# Recognition of phosphopantetheine adenylyltransferase by a minibinder

The target is phosphopantetheine adenylyltransferase from Chloroflexota.

Target sequence: MVIGMYPGSFDPITFGHIDIAARASQMFDKVYIAVVYTKPSKAFWFTTEERVELCREATSHLKNVEVISYTGLSVDTAKELDAKAMVRGLRMGSDFEYEFELDLNNQKLAPEIDTVYLISKLEHIYIKSSLLREIVESKGRIDHIVPPNVKAALEERSRSAI

Starting binder sequence: GEEEVIEVLKQAVDILNDPAKRSKLSKEAFYLLFKIIFKMEELLEKGEMTEEKASKVIEKVQELLKDINIENFKAVLEVLNQ

The predicted pose of the binder on its target:
Amino acid sequence: MVIGMYPGSFDPITFGHIDIAARASQMFDKVYIAVVYTKPSKAFWFTTEERVELCREATSHLKNVEVISYTGLSVDTAKELDAKAMVRGLRMGSDFEYEFELDLNNQKLAPEIDTVYLISKLEHIYIKSSLLREIVESKGRIDHIVPPNVKAALEERSRSAI
Amino acid sequence: GEEEVIEVLKQAVDILNDPAKRSKLSKEAFYLLFKIIFKMEELLEKGEMTEEKASKVIEKVQELLKDINIENFKAVLEVLNQ
Repeated sequence: MVIGMYPGSFDPITFGHIDIAARASQMFDKVYIAVVYTKPSKAFWFTTEERVELCREATSHLKNVEVISYTGLSVDTAKELDAKAMVRGLRMGSDFEYEFELDLNNQKLAPEIDTVYLISKLEHIYIKSSLLREIVESKGRIDHIVPPNVKAALEERSRSAI
Repeated sequence: GEEEVIEVLKQAVDILNDPAKRSKLSKEAFYLLFKIIFKMEELLEKGEMTEEKASKVIEKVQELLKDINIENFKAVLEVLNQ
């Protein structure tokens, strides 16, 4: 069984993330979407448990995708899962220097685990969670960014804003 | 067009995903490859990949893919930074 792990915060999951997960599901026998545990804080829109459930609903059409949460280093979870590779999405707004240093560090910590870089479709425009939050708070359109379940969750959370 | 730029970007990313090709890169070449990929992504995301720049980028990335060396990586970055 060839296992891939797709780690991230997913706060919340977007069509860009779903596209990457779908591409990964064609490459591996099983894919874990691994949601990093976070303490409740203003920095996160949703709790870890809420993000896990949103991911499950959003990827339920992908039969070989399972959603989990984790603490600590993503490479340690990848080892526990016996994952062959970690999946990273490009066009997700990451700083290239951060990604380069992370790749080098992960190779030193877990040389047996590959990193596979995937690119989302052009029509799935990356939007940082902070900008998505601003759009939601301004009652802007997000149908092209997130699936209906995530849209409903964002609108409900916006009404209860912290 | 942007579609052709995305295609050559995918070909550059294939180098990162191919252990045999990746292992032959010096640390400097690997750093430059990462930088090229992320700069292309940035320009596409921001809508700053003009038709003129796209044409030059496609040509230089294709040259790089035919002959992977430091000078070709730098030539791509030079066009991306204009």

All structures and binding effects described here are predicted by computation, not measured in a laboratory.

## Helix 1 and the central contacts

Computed for the binder replacements E2→S + K10→D: essentially unaltered binding. In the starting design, E2 grazes target L122, and K10 holds a positive charge near target R23. Aspartate might suit that arginine better, but the variant cannot be placed reliably on the target, so no salt bridge can be claimed. The starting design remains the reference, the best design so far.

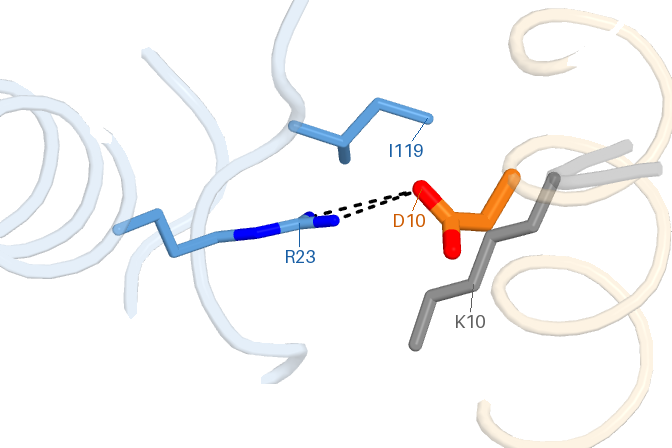
K10→D near target R23 and I119, with the old side chain gray, the new one orange and target residues blue. Only one of the repeated predictions is pictured each time, with dashes for its possible hydrogen bonds; the text counts only contacts that most of the models share.

The N17→Q + F38→T variant is predicted to bind less tightly than the reference. Binder N17 hydrogen-bonds to the backbone of target Y117, while F38, in helix 3, lies against target L90, S94, F96 and E99. A longer amide and the loss of a ring could each be costly, though the variant's binding geometry is uncertain. Neither is kept.

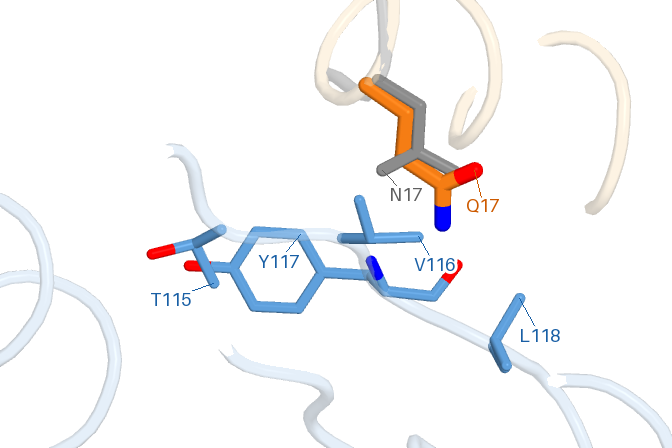
N17→Q, superimposed on the earlier pose, beside target T115, V116, Y117 and L118.

For K10→Q, the predicted strength of binding shrinks. Removing the like charge beside target R23 is not enough to help in this background. With no dependable model of the complex, the contacts cannot explain the loss, and K10 stays.

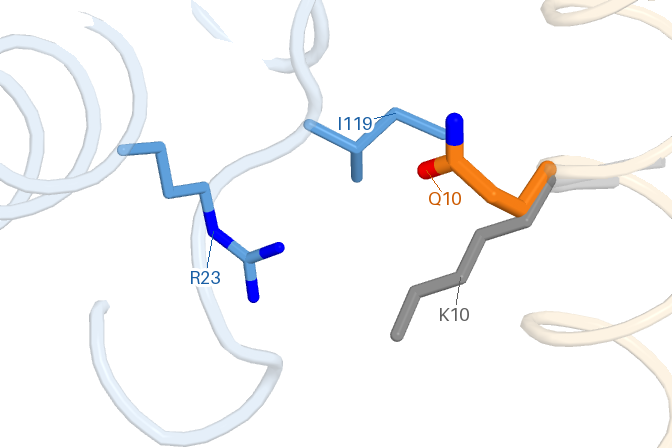
K10→Q, superimposed on the earlier pose, beside target R23 and I119.

## Helix 2 and target D103

The computed verdict on R22→E is a loss. Binder R22, in helix 2, forms a salt bridge with target D103. Glutamate would set one carboxylate against another, a likely cause of the decline, although the variant has no well-defined pose. Arginine is retained.

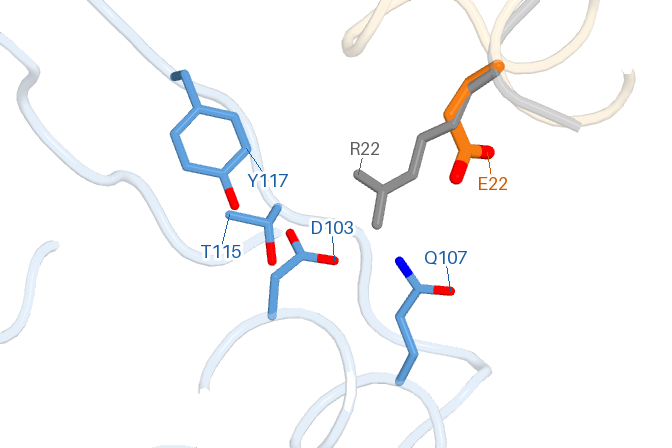
R22→E, superimposed on the earlier pose, near target D103, Q107, T115 and Y117.

## The target loops around L90 and L122

The predicted effect of E41→F on affinity is beneficial. This helix 3 glutamate touches target L90 and R91 and hydrogen-bonds to the R91 backbone. Phenylalanine gives up the bond, keeps both neighbors and reaches target I119 and I125. Covering these nonpolar side chains appears to be worth more than the polar contact. The variant becomes the reference.

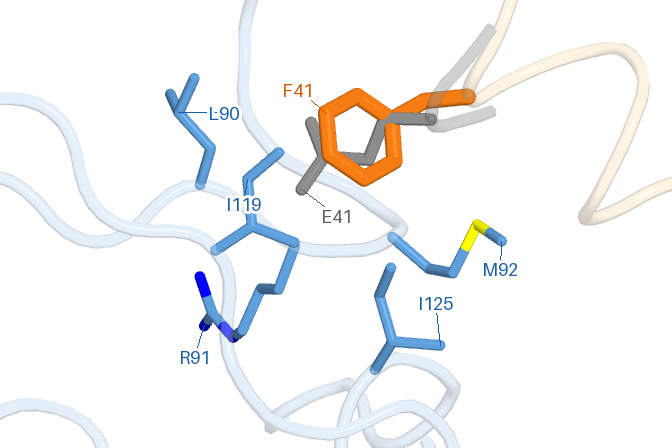
E41→F among target L90, R91, M92, I119 and I125.

Computed for I6→H + K27→Y: tighter binding. In helix 1, I6 rests only on target L122, whereas histidine also touches K121 and I125 and hydrogen-bonds to the target backbone at S120 and L122. In helix 3, Y27 meets target L104, where lysine has no lasting partner. Either change could contribute, and both are carried forward.

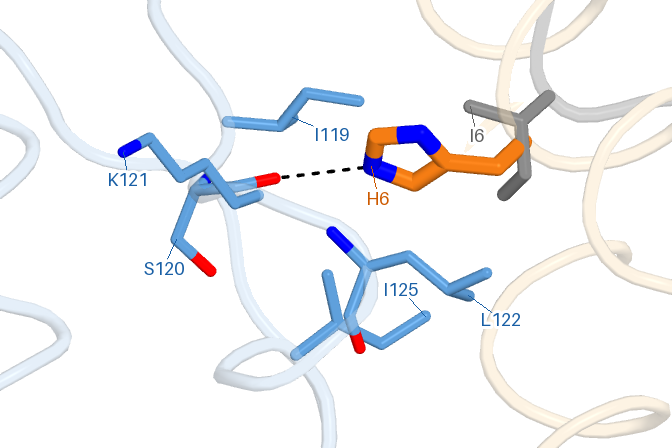
I6→H beside target I119, S120, K121, L122 and I125.

The modelled complex with R22→K + F41→D is less tight than that of the reference. Binder K22 preserves the salt bridge to target D103. D41 gains one to target R91 but loses the ring's contacts with target L90, M92 and I119. The new charge pair plausibly fails to repay that packing, though the lysine may share the blame. Both are discarded.

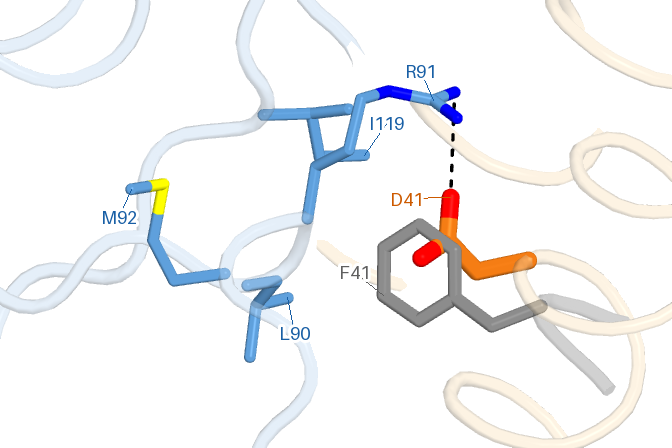
F41→D among target L90, R91, M92 and I119.

## The aromatic surface of target F96, F100 and Y117

For F30→M + F38→Y, the predicted strength of binding grows. In helix 3, methionine keeps the contact of F30 with target F100 and drops that with D103. Y38 touches the same four target residues as F38. Elsewhere, binder V13 picks up target L90, and binder F34 picks up target E99. A subtle repacking may be responsible, but neither replacement can be singled out. Both enter the reference.

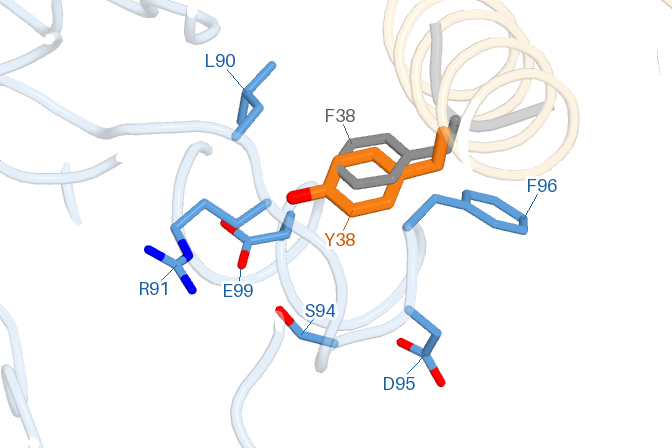
F38→Y near target L90, S94, D95, F96 and E99.

The computed verdict on K10→Q + Y31→K is a gain. Q10 still touches target I119 and now hydrogen-bonds to target R23. K31, in helix 3, stays against target F96 and F100 but lacks the tyrosine's hydrogen bond to E97. Since K10→Q alone is unfavorable in the starting design, the benefit may depend on the altered background or on K31. The pair is adopted.

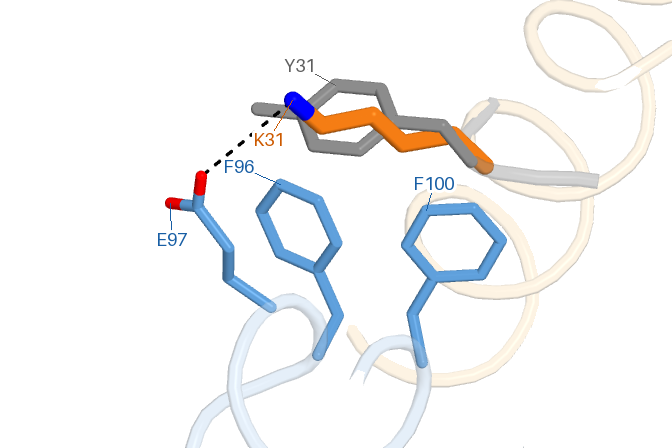
Y31→K beside target F96, E97 and F100.

The expected effect of L16→V on affinity is detrimental. Both side chains touch target Y117 from helix 1, and the only contact lost is between binder K31 and target F96, so the contacts explain little. Valine is shorter and less suited to a helix, either of which may matter. L16 stays.

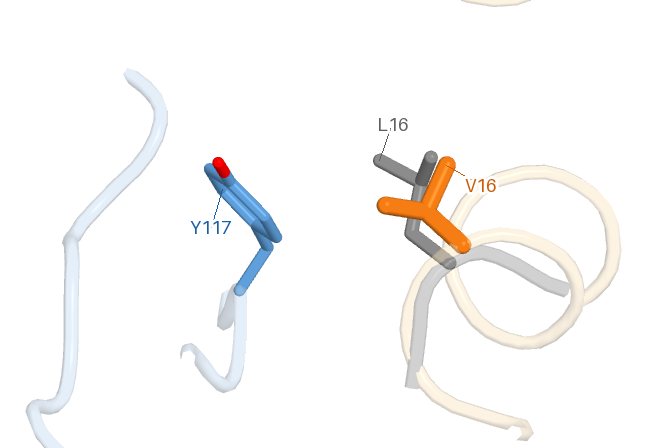
L16→V against target Y117.

## The charged residues bordering the interface

Computed for F41→L + E45→K: weaker binding. Leucine keeps target L90 and I125 but no longer reaches R91. One turn along helix 3, E45 brushes target Y126, and lysine adds only glancing contacts with target M92 and K128. The smaller side chain at 41 or a like charge near K128 could account for the result. The reference stands.

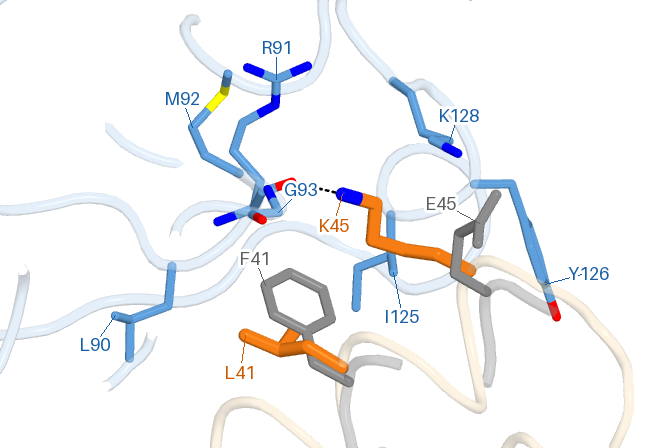
F41→L + E45→K near target L90, R91, M92, I125, Y126 and K128.

The Q10→E variant is predicted to bind about as tightly as the reference. The hydrogen bond to target R23 becomes a salt bridge, and contact with target I119 remains. The added attraction may be offset by the cost of stripping water from a charged group. Q10 is retained.

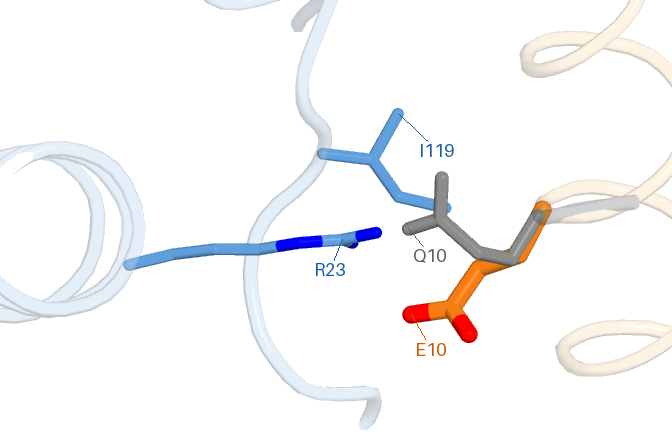
Q10→E beside target R23 and I119.

For R22→V + Y38→S, the computed strength of binding shrinks. Valine forfeits the salt bridge to target D103. Serine keeps target F96 but loses L90, D95 and E99, and binder F34 also parts from target E99 and D103. Charge pairing and packing disappear together, so their shares cannot be separated. Neither replacement is kept.

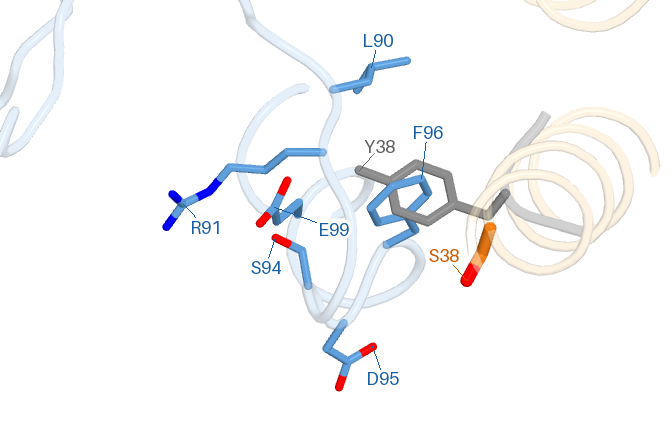
Y38→S near target L90, S94, D95, F96 and E99.

## The binding faces of helices 1 and 3

The computed verdict on H6→I is a large loss. Histidine touches target I119, K121 and L122 and hydrogen-bonds to the backbone of S120 and L122; isoleucine retains only the packing against L122. New bonds from binder Q10 to the target backbone do not compensate. This reversion isolates position 6 and suggests that the loop rewards a ring able both to pack and to hydrogen-bond. H6 stays.

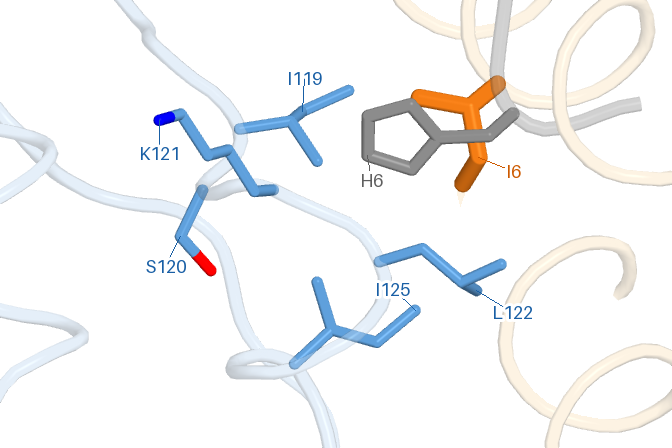
H6→I beside target I119, S120, K121, L122 and I125.

The predicted effect of K31→R + I58→T on affinity is beneficial. Arginine lies on target F96 and F100, as lysine does, and adds a salt bridge to target E97. Position 58, in helix 4, has no persistent target contact with either residue. The salt bridge is a plausible explanation, but an indirect effect of T58 cannot be excluded. Both join the reference.

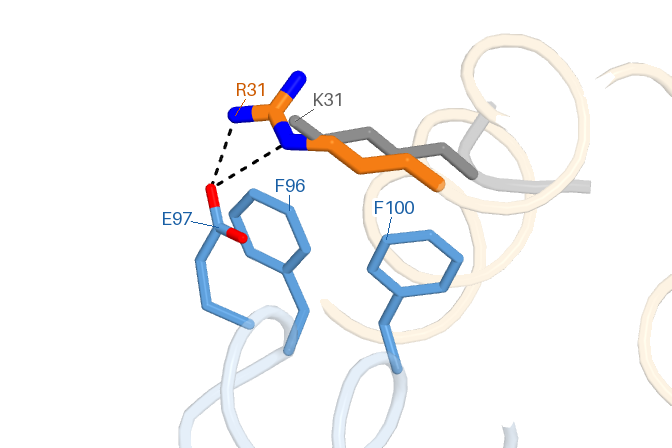
K31→R beside target F96, E97 and F100.

Computed for Q10→H + K35→R: little change in binding. H10 keeps target I119 but loses the hydrogen bond to R23, while either basic residue at binder position 35 rests on target F96. Unless the two effects cancel, the bond to R23 appears to contribute little. The reference is unchanged.

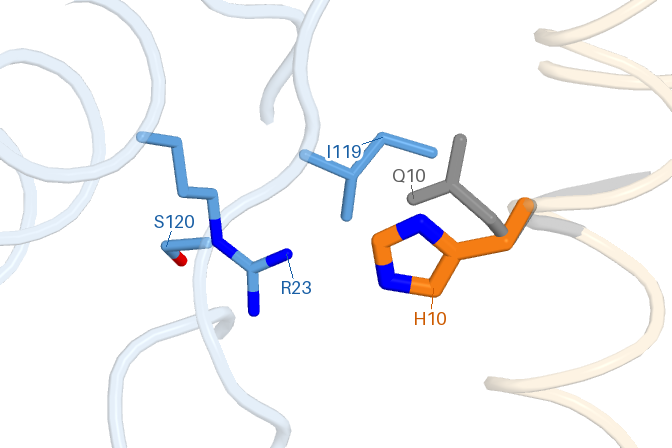
Q10→H near target R23, I119 and S120.

The modelled complex with H6→I + K35→Q is far less tight than that of the reference. Q35 still touches target F96, but I6 again loses target I119, K121 and the bond to the S120 backbone. A salt bridge from binder E45 to target K128 also disappears. Given its large effect alone, H6→I is probably the main cause. The pair is discarded.

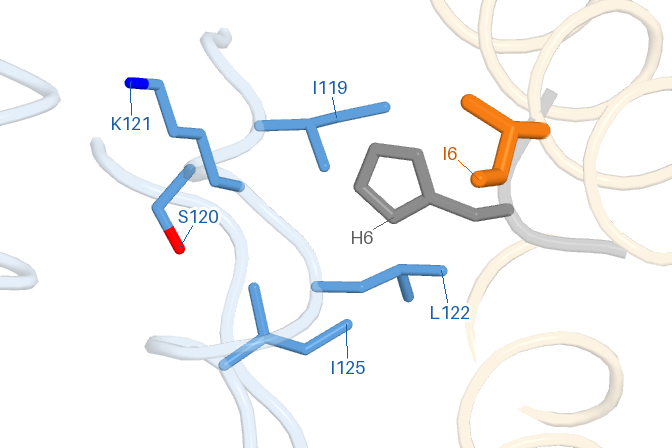
H6→I near target I119, S120, K121, L122 and I125.

For V13→Q + I37→A, the predicted strength of binding shrinks sharply. Binder V13 sits against target Y117, while I37 only skims target L90. A polar group at 13 or a cavity at 37 might disturb the interface or the binder's own packing, but the variant's placement is too uncertain to tell. Neither is adopted.

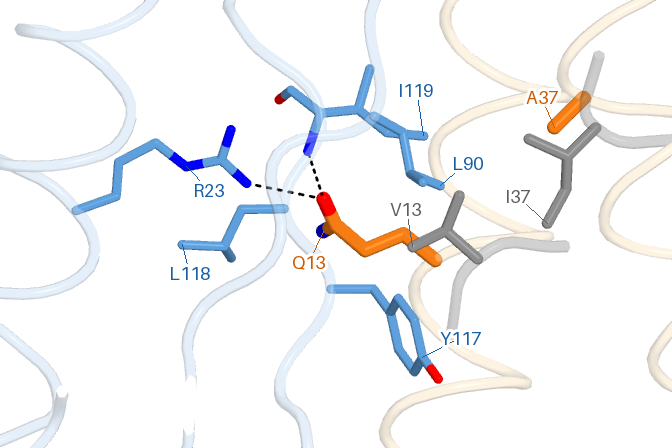
V13→Q + I37→A near target R23, L90, Y117, L118 and I119.

## The interface as a whole

The best design carries I6→H + K10→Q + K27→Y + F30→M + Y31→R + F38→Y + E41→F + I58→T. It is predicted to bind far better than the starting design, and its interface is modelled with confidence.

Final binder sequence: GEEEVHEVLQQAVDILNDPAKRSKLSYEAMRLLFKIIYKMFELLEKGEMTEEKASKVTEKVQELLKDINIENFKAVLEVLNQ

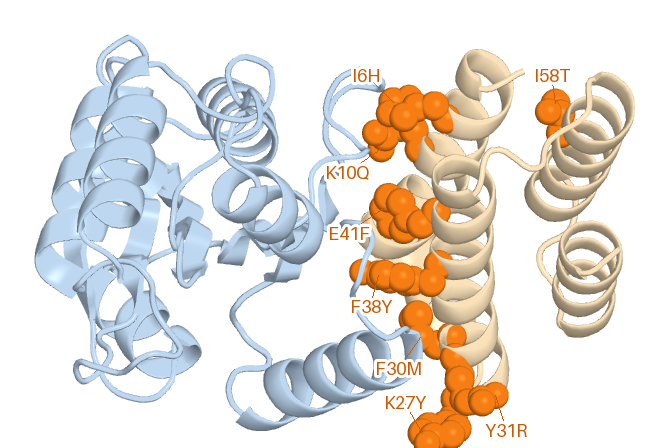
The final complex, with the target pale blue, the binder pale orange and side chains that differ from the start as orange spheres.

The predictions most clearly favor four binder residues, each supported by a single replacement: histidine at 6 to bond with the target backbone around S120, phenylalanine at 41 to cover the patch around target L90, arginine at 22 opposite target D103, and leucine at 16 against target Y117.

Paired replacements give less direct support to an aromatic ring at binder position 38, tyrosine at 27, methionine at 30 and arginine at 31, along the target helix from F96 to L104. They also favor keeping binder V13, N17 and I37. Binder F34 makes broad contacts but is untested. Position 10 tolerates glutamine or glutamate in the improved background, with no evident reward for a salt bridge.

The predictions disfavor isoleucine at 6, valine at 16 and an acid at 22, as well as variants with small polar residues at 38, acidic or smaller residues at 41, or glutamine at 13 together with alanine at 37. Overall, they favor broad coverage of the target's nonpolar surface, with hydrogen bonds and charge pairs added where they cost no packing.